# An antibody Fv against a viral glutaredoxin domain

The most distinctive residue of this site is a tyrosine on a helix near the target's C-terminus, with heavy-chain loops gathered around its ring. The target is a glutaredoxin domain-containing protein from a viral metagenome, and the binder is an antibody Fv.

Target sequence: MEIPNPAPNEITVYSKSGCINCSKVKKLLKEKHFKFTIVDCDDFILEDKEYFLNFMKIKAGFLCKTFPMVFEDNLFIGGYEETIKYLDKILEFDETF

Starting design: VH: EVQLVQSGAEVKKPGDSLKISCKGSGYSFSLPFIGWVRQKPGKGLEWMGIIIAARDSIRYSPSSLGQVSISVDKSISTAYLQWSSLKASDTAMYYCARFDIPPPLQGGSTMRSYWGQGTLVTVSS VL: QSVLTQPPSVSAAPGQKVTISCSGSNSNIGGHRVSWYQQLPETAPKLLIYENNKRQSGIPDRFSGSKSGTSATLGITGLQTGDEADYYCGTRDNSLSARVFGTGTKVTVL

A model of the two together, with the target as the first chain:
Amino acid sequence: MEIPNPAPNEITVYSKSGCINCSKVKKLLKEKHFKFTIVDCDDFILEDKEYFLNFMKIKAGFLCKTFPMVFEDNLFIGGYEETIKYLDKILEFDETF
Amino acid sequence: EVQLVQSGAEVKKPGDSLKISCKGSGYSFSLPFIGWVRQKPGKGLEWMGIIIAARDSIRYSPSSLGQVSISVDKSISTAYLQWSSLKASDTAMYYCARFDIPPPLQGGSTMRSYWGQGTLVTVSS
Amino acid sequence: QSVLTQPPSVSAAPGQKVTISCSGSNSNIGGHRVSWYQQLPETAPKLLIYENNKRQSGIPDRFSGSKSGTSATLGITGLQTGDEADYYCGTRDNSLSARVFGTGTKVTVL
């Protein structure tokens, strides 16, 4: 089962079921009118969790076990807290630009 | 490294259409701010507008609204400035600019900006 | 004409300090963050300062910005011949619903 790479020129949210912060990130992106793609990771984790985490380690540049995992193109933004901080910084710059 | 390369100089007549381009390389296009700035001969700088590709958000200055169109083709990392009918008063140097805000985990507390080399547009009868 | 007014020119000897004022109103500088741009002769503009006093990556600390009330100031210490350029302030203006540049200041190194 091939795990999708982060979408080119978009925000990508790697998400799983039962993840409250995944839902919060998706809601924030929608409310702030950002384009994004969702990757549902439930089946990847069920099939081979170790393989999935190693795939994400390669993409993020370090071992990450916490959902959501959010990317801008190929650049790892982080989880929920990092995404909030980043989007707030972008919106603040946009507001003053 | 990030580079913005603009299309070549243009000599046009009033009423002509024109589309000039700003092609970027070495960066993600998803969250950059892309702006257009003009400078009429011997005059200062004037913002024309800005687009945030990740949000499909375009803002025009009052003098540009309804006069030009700003657009982006993400597939080729290119921004455009387009007129349907040029006026002599459109004679100017046109610069594109990109502003990056790096994500926190990518070491980004410092904004970076990049500018194209300019496109001279001359509109004369 | 711009709603942000700058002196047309300032000059000083190498090694000296110059300051460039940018005068606005509550509609612009008074409610918004200020940026500063350098335009060397025959080149594209370059961002120096954003968010009133933050330097862009690669800008030496002899360039500084500040804002007070409805005015902003760019300071250049240790003036060098390579600093001869036009300098513009910029900010958002509520009445115009747009970003504006100041009238521009030519810096001459004597």

Every structure here is a prediction, and every outcome comes from comparing modelled interfaces, with nothing measured. Numbering runs sequentially along each chain, not by an antibody convention. Each candidate is built on the best design so far, the incumbent.

The tyrosine is target Y86. Heavy-chain CDR-H3 covers it and the neighbouring strand, CDR-H2 pairs charges with target K35 and D94, and both chains reach the terminal F97.

## The CDR-H3 prolines

In comparison to the incumbent, the candidate carrying heavy-chain P to F at position 103 shows a large loss of predicted affinity. The proline packs against target I77 and Y86, whereas the phenylalanine version cannot be placed reliably. The aromatic ring may be too bulky for that space.

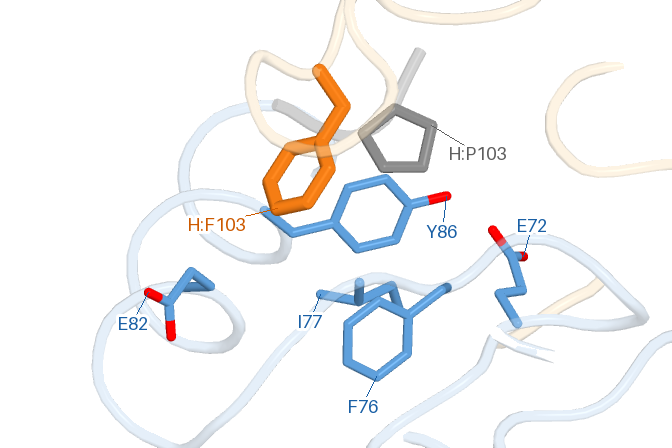
Heavy-chain P to F at position 103 near target I77 and Y86, with the old side chain gray, the new one orange and target residues blue. Each close-up shows one of several predicted models, with close polar atoms joined by dashes; the text counts only contacts that most of the models share.

In terms of predicted binding, heavy-chain P to T at position 104 is a step backward. Proline rests on target Y86, but threonine only grazes target I77 and K89. Heavy-chain L105 also loses target E82, and heavy-chain Q106 loses target L75 and its hydrogen bond to the F76 backbone. The rigid proline probably holds this stretch of loop in register.

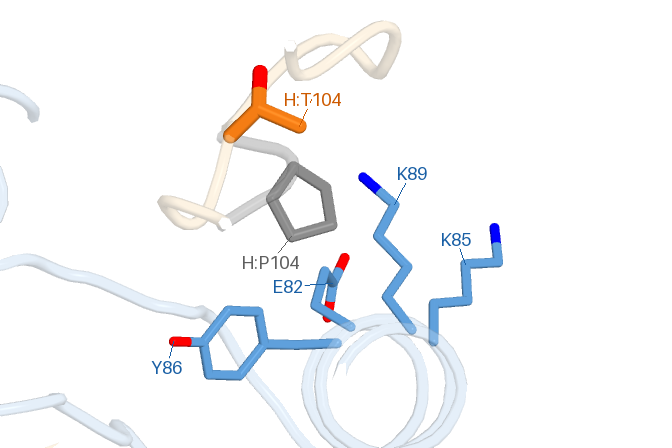
Heavy-chain P to T at position 104, with target E82, K85, Y86 and K89.

## The polar rim and the loops around it

When introduced together, heavy-chain A to S at position 54, heavy-chain Q to E at position 106 and light-chain R to Y at position 33 impair modelled binding. The original residues supply, respectively, a backbone hydrogen bond with target K35, contacts with target L75 and F76, and a salt bridge to target E92. The new pose is too uncertain to say which change matters.

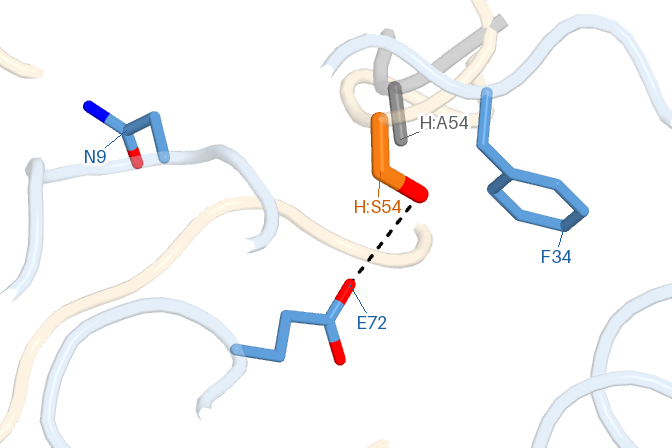
Heavy-chain A to S at position 54, with target N9, F34 and E72.

If heavy-chain F to T at position 29, heavy-chain R to Y at position 55 and light-chain R to I at position 99 are applied, binding is expected to go down. In the incumbent, the F29 backbone bonds to target N9, and R99 lies against target F97. Heavy-chain R55 packs against target F34 and L91 while bonding to the K32 backbone and pairing with D94. No dependable pose emerges, and the effects cannot be separated.

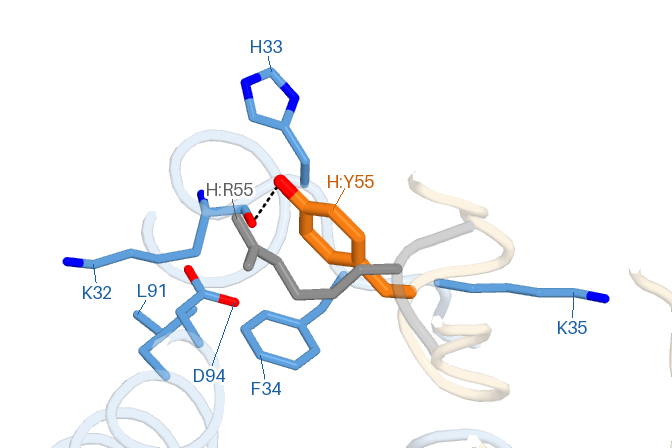
Heavy-chain R to Y at position 55, with target K32, F34, L91 and D94.

The verdict on heavy-chain S to N at position 30, R to H at position 59 and P to M at position 102 is essentially unchanged predicted binding. Position 30 exchanges its packing on target N9 for glancing contact with D73 and L75. Histidine gives up the salt bridge to target D94 but still hydrogen bonds to that residue, and position 102 stays peripheral. Light-chain E51 gains a salt bridge to target K89, though light-chain R33 and K54 bring like charges close. These changes may cancel, and none is kept.

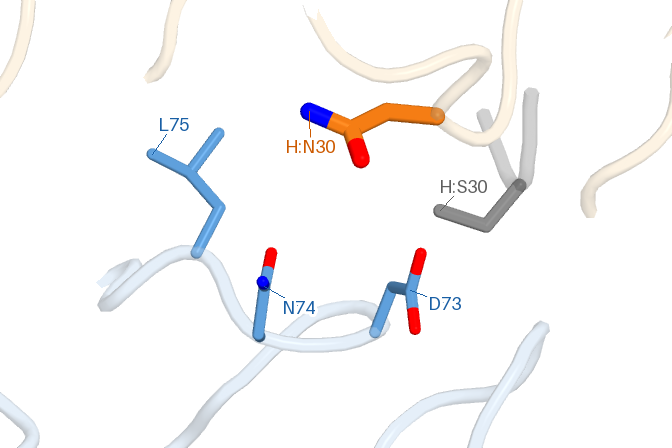
Heavy-chain S to N at position 30, with target D73, N74 and L75 and the old binder laid onto the new pose.

Heavy-chain R to F at position 55 is worth a look, because on its own it impairs predicted binding. Phenylalanine could in principle pack against target F34 and L91, but it cannot reproduce arginine's polar bonds to target K32 and D94. With no trustworthy pose, that remains an inference.

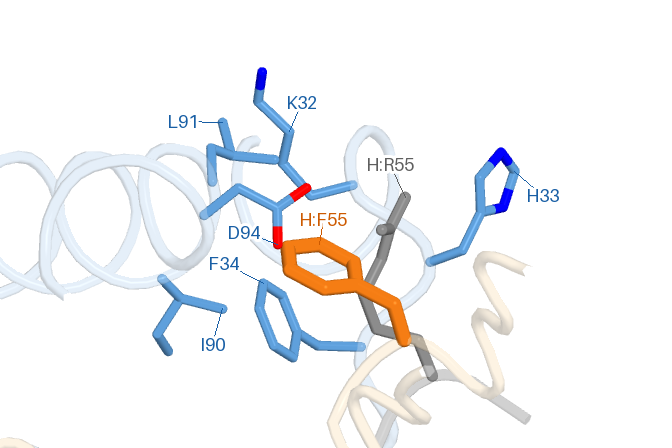
Heavy-chain R to F at position 55, with target K32, F34, L91 and D94.

## The helix face and its flanks

Against the incumbent, the candidate carrying heavy-chain F to E at position 29, heavy-chain I to L at position 101 and light-chain R to K at position 92 shows a large loss of computed affinity. Heavy-chain I101 sits among target K89, I90 and F93, with its backbone bonded to Y86. Leucine branches differently and might fit poorly, but the pose is unresolved. The changes beside target N9 (position 29) and the C-terminal tail (position 92) could also be responsible.

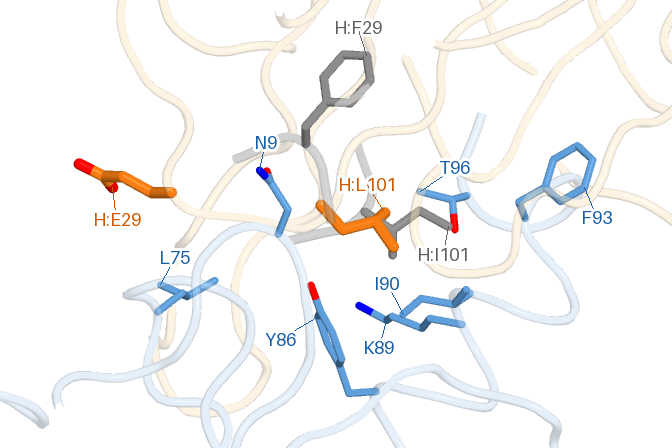
Heavy-chain I to L at position 101 and F to E at position 29, with target N9, Y86, K89, I90 and F93.

For predicted binding, heavy-chain F to D at position 29, heavy-chain P to L at position 103 and light-chain R to H at position 92 amount to neither a gain nor a loss. The pose shifts: position 29 leaves target N9, leucine keeps target Y86 but not I77, and histidine settles against target D94. Heavy-chain A54 and R55 lose their bonds to the target backbone, while heavy-chain K74 gains bonds to target N9 and D73. Position 103 can therefore do without proline, at least in this company. The incumbent stays.

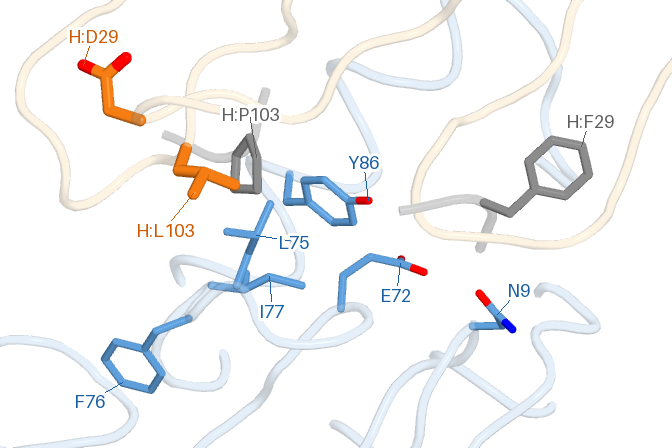
Heavy-chain P to L at position 103 and F to D at position 29, with target N9, I77 and Y86.

When introduced into this binder, heavy-chain S to L at position 109 improves predicted binding. Serine makes no lasting contact, whereas leucine lies against target Y86 and K89, plausibly covering the ring and the lysine's aliphatic stem. Heavy-chain F33 also reaches target F97, and light-chain E51 pairs with target K89, despite the nearby positive charge of light-chain K54. This candidate becomes the incumbent.

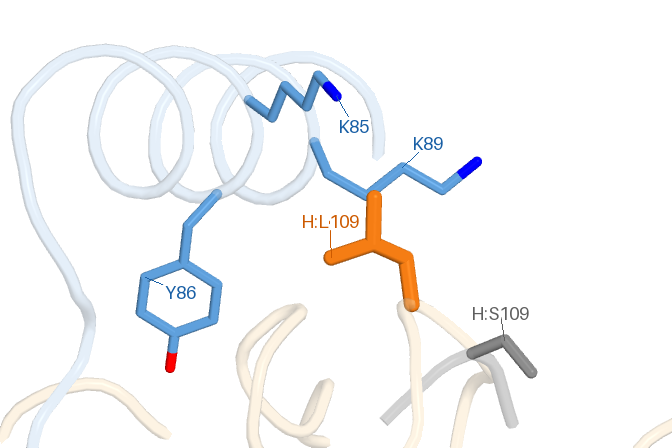
Heavy-chain S to L at position 109, with target K85, Y86 and K89.

## CDR-H1 and CDR-H2

If heavy-chain P to A at position 32 is applied, binding is predicted to go up. Neither residue holds a contact with the target, so the contacts offer no explanation. Removing proline may let CDR-H1 settle better between its contact residues L31 and F33. The replacement is carried forward.

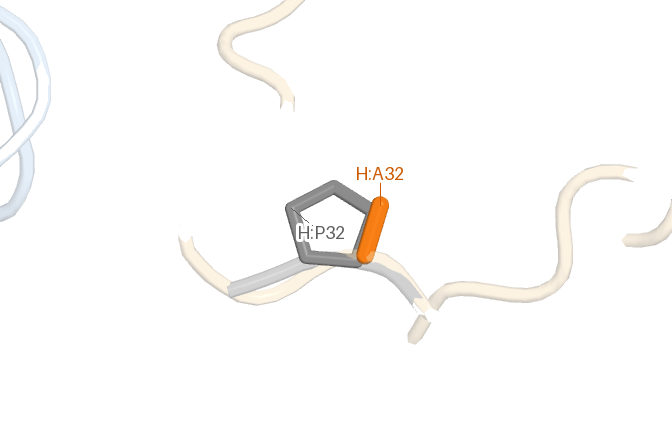
Heavy-chain P to A at position 32, with no target residue close enough to draw.

The verdict on heavy-chain S to E at position 57 is reduced binding in the prediction. Serine brushes target D94, while glutamate finds no steady partner and may be repelled by that acid. Heavy-chain R55 loses target K32 and L91, which small gains nearby, such as heavy-chain A54 against target F34, apparently fail to offset.

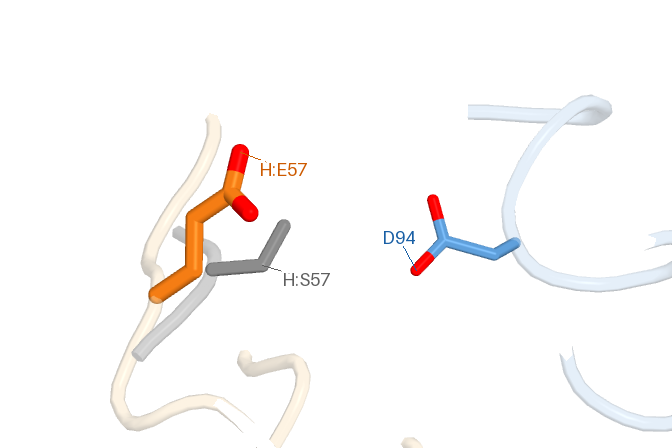
Heavy-chain S to E at position 57, with target D94.

The combination of heavy-chain S to G at position 28, I to V at position 50 and I to L at position 52 is worth a look, because it improves modelled binding. In the incumbent, S28 hydrogen bonds to target N9 and E72 and touches D73. Glycine bonds to E72 through its backbone, and heavy-chain S30 gains a bond to the same acid while losing its packing on N9. Valine keeps target F97, and position 52 still only skims target I90 and D94. The rearrangement around E72 is suggestive, but no replacement is isolated. All three enter the incumbent.

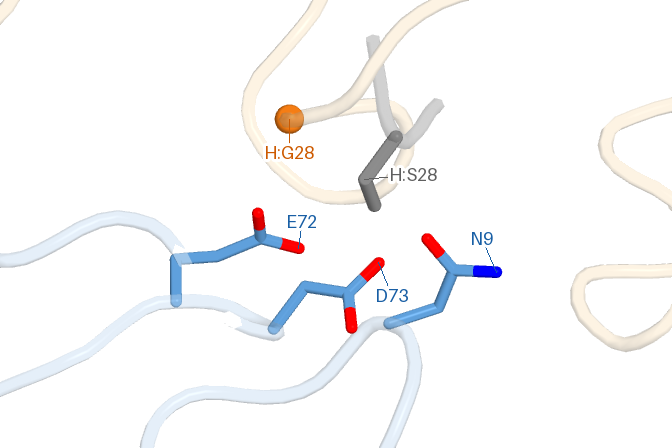
Heavy-chain S to G at position 28, with target N9, E72 and D73.

Compared with this incumbent, the candidate carrying heavy-chain R to K at position 55, heavy-chain D to Y at position 56 and light-chain R to G at position 99 shows a loss of predicted affinity. Lysine keeps target K32, F34 and L91 but misses the salt bridge to D94. Tyrosine touches target K35 without pairing with its charge, and glycine gives up the hydrogen bonds to target T96 and most contact with F97. These losses probably share the cost.

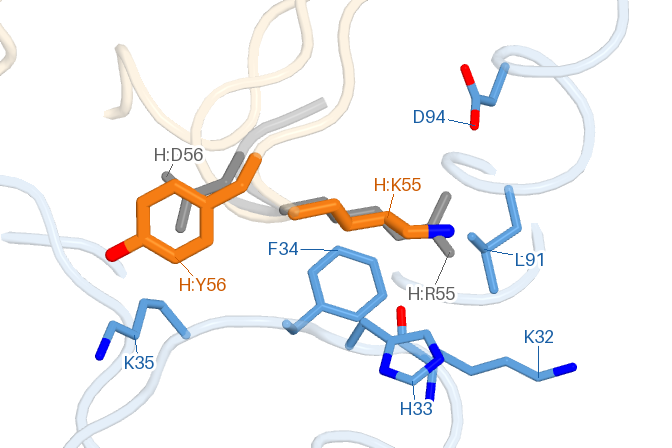
Heavy-chain R to K at position 55 and D to Y at position 56, with target K32, F34, K35, L91 and D94.

In terms of computed binding, heavy-chain A to G at position 54 is a step backward. The backbone hydrogen bond with target K35 survives, though heavy-chain I101 loses its packing on target I90. Glycine may loosen the loop, but the local contacts do not explain the result.

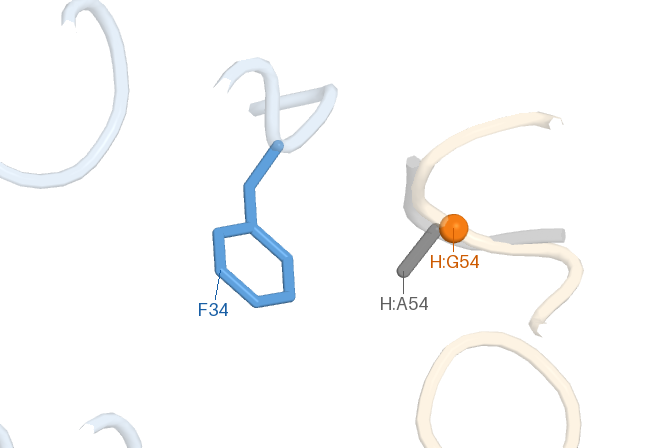
Heavy-chain A to G at position 54, with target F34.

## Beside target K85 and K89

When introduced into the incumbent, heavy-chain L to E at position 109 has little effect on predicted binding. Leucine packs against target K85, Y86 and K89, while glutamate makes no stable contact, and the salt bridge from light-chain E51 to K89 disappears. Perhaps general attraction to the lysines compensates, but leucine's packing is evidently not indispensable. The leucine stays.

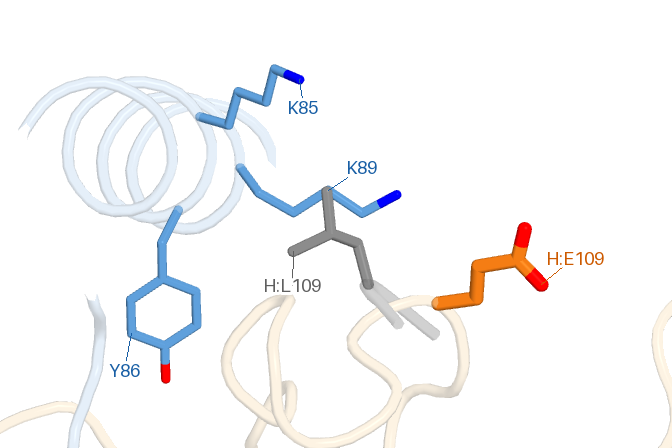
Heavy-chain L to E at position 109, with target K85, Y86 and K89.

## What this target wants

The best design carries heavy-chain G28, A32, V50, L52 and L109. Its interface is confidently modelled, and its predicted binding is far better than that of the starting design.

Best design: VH: EVQLVQSGAEVKKPGDSLKISCKGSGYGFSLAFIGWVRQKPGKGLEWMGVILAARDSIRYSPSSLGQVSISVDKSISTAYLQWSSLKASDTAMYYCARFDIPPPLQGGLTMRSYWGQGTLVTVSS VL: QSVLTQPPSVSAAPGQKVTISCSGSNSNIGGHRVSWYQQLPETAPKLLIYENNKRQSGIPDRFSGSKSGTSATLGITGLQTGDEADYYCGTRDNSLSARVFGTGTKVTVL

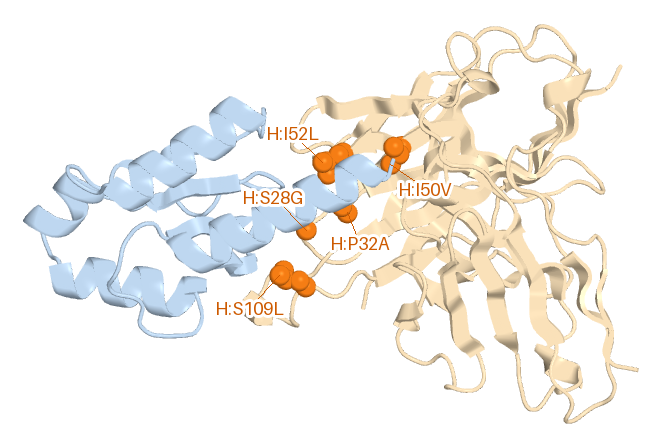
The whole final complex, with the target pale blue, the binder pale orange and side chains that differ from the start as orange spheres.

The predictions favor nonpolar cover for target Y86, I90, F93 and F97, supplied by heavy-chain L31, F33, I101, P103 and P104. Position 104 does better with proline than threonine, and position 103 tolerates leucine in one combination but not phenylalanine alone. At position 109, leucine beats serine, although glutamate does about as well as leucine.

Around that core, they favor arginine at heavy-chain 55, which combines packing with a salt bridge to target D94. The best design also keeps heavy-chain D56 against target K35 and light-chain R99 against target T96 and F97, and offers target E72 hydrogen bonds from heavy-chain G28 and S30, though none of these is tested alone. Alanine is preferred to proline at heavy-chain 32 and to glycine at 54. The models argue against an aromatic ring at heavy-chain 55 and an acid at 57, next to target D94.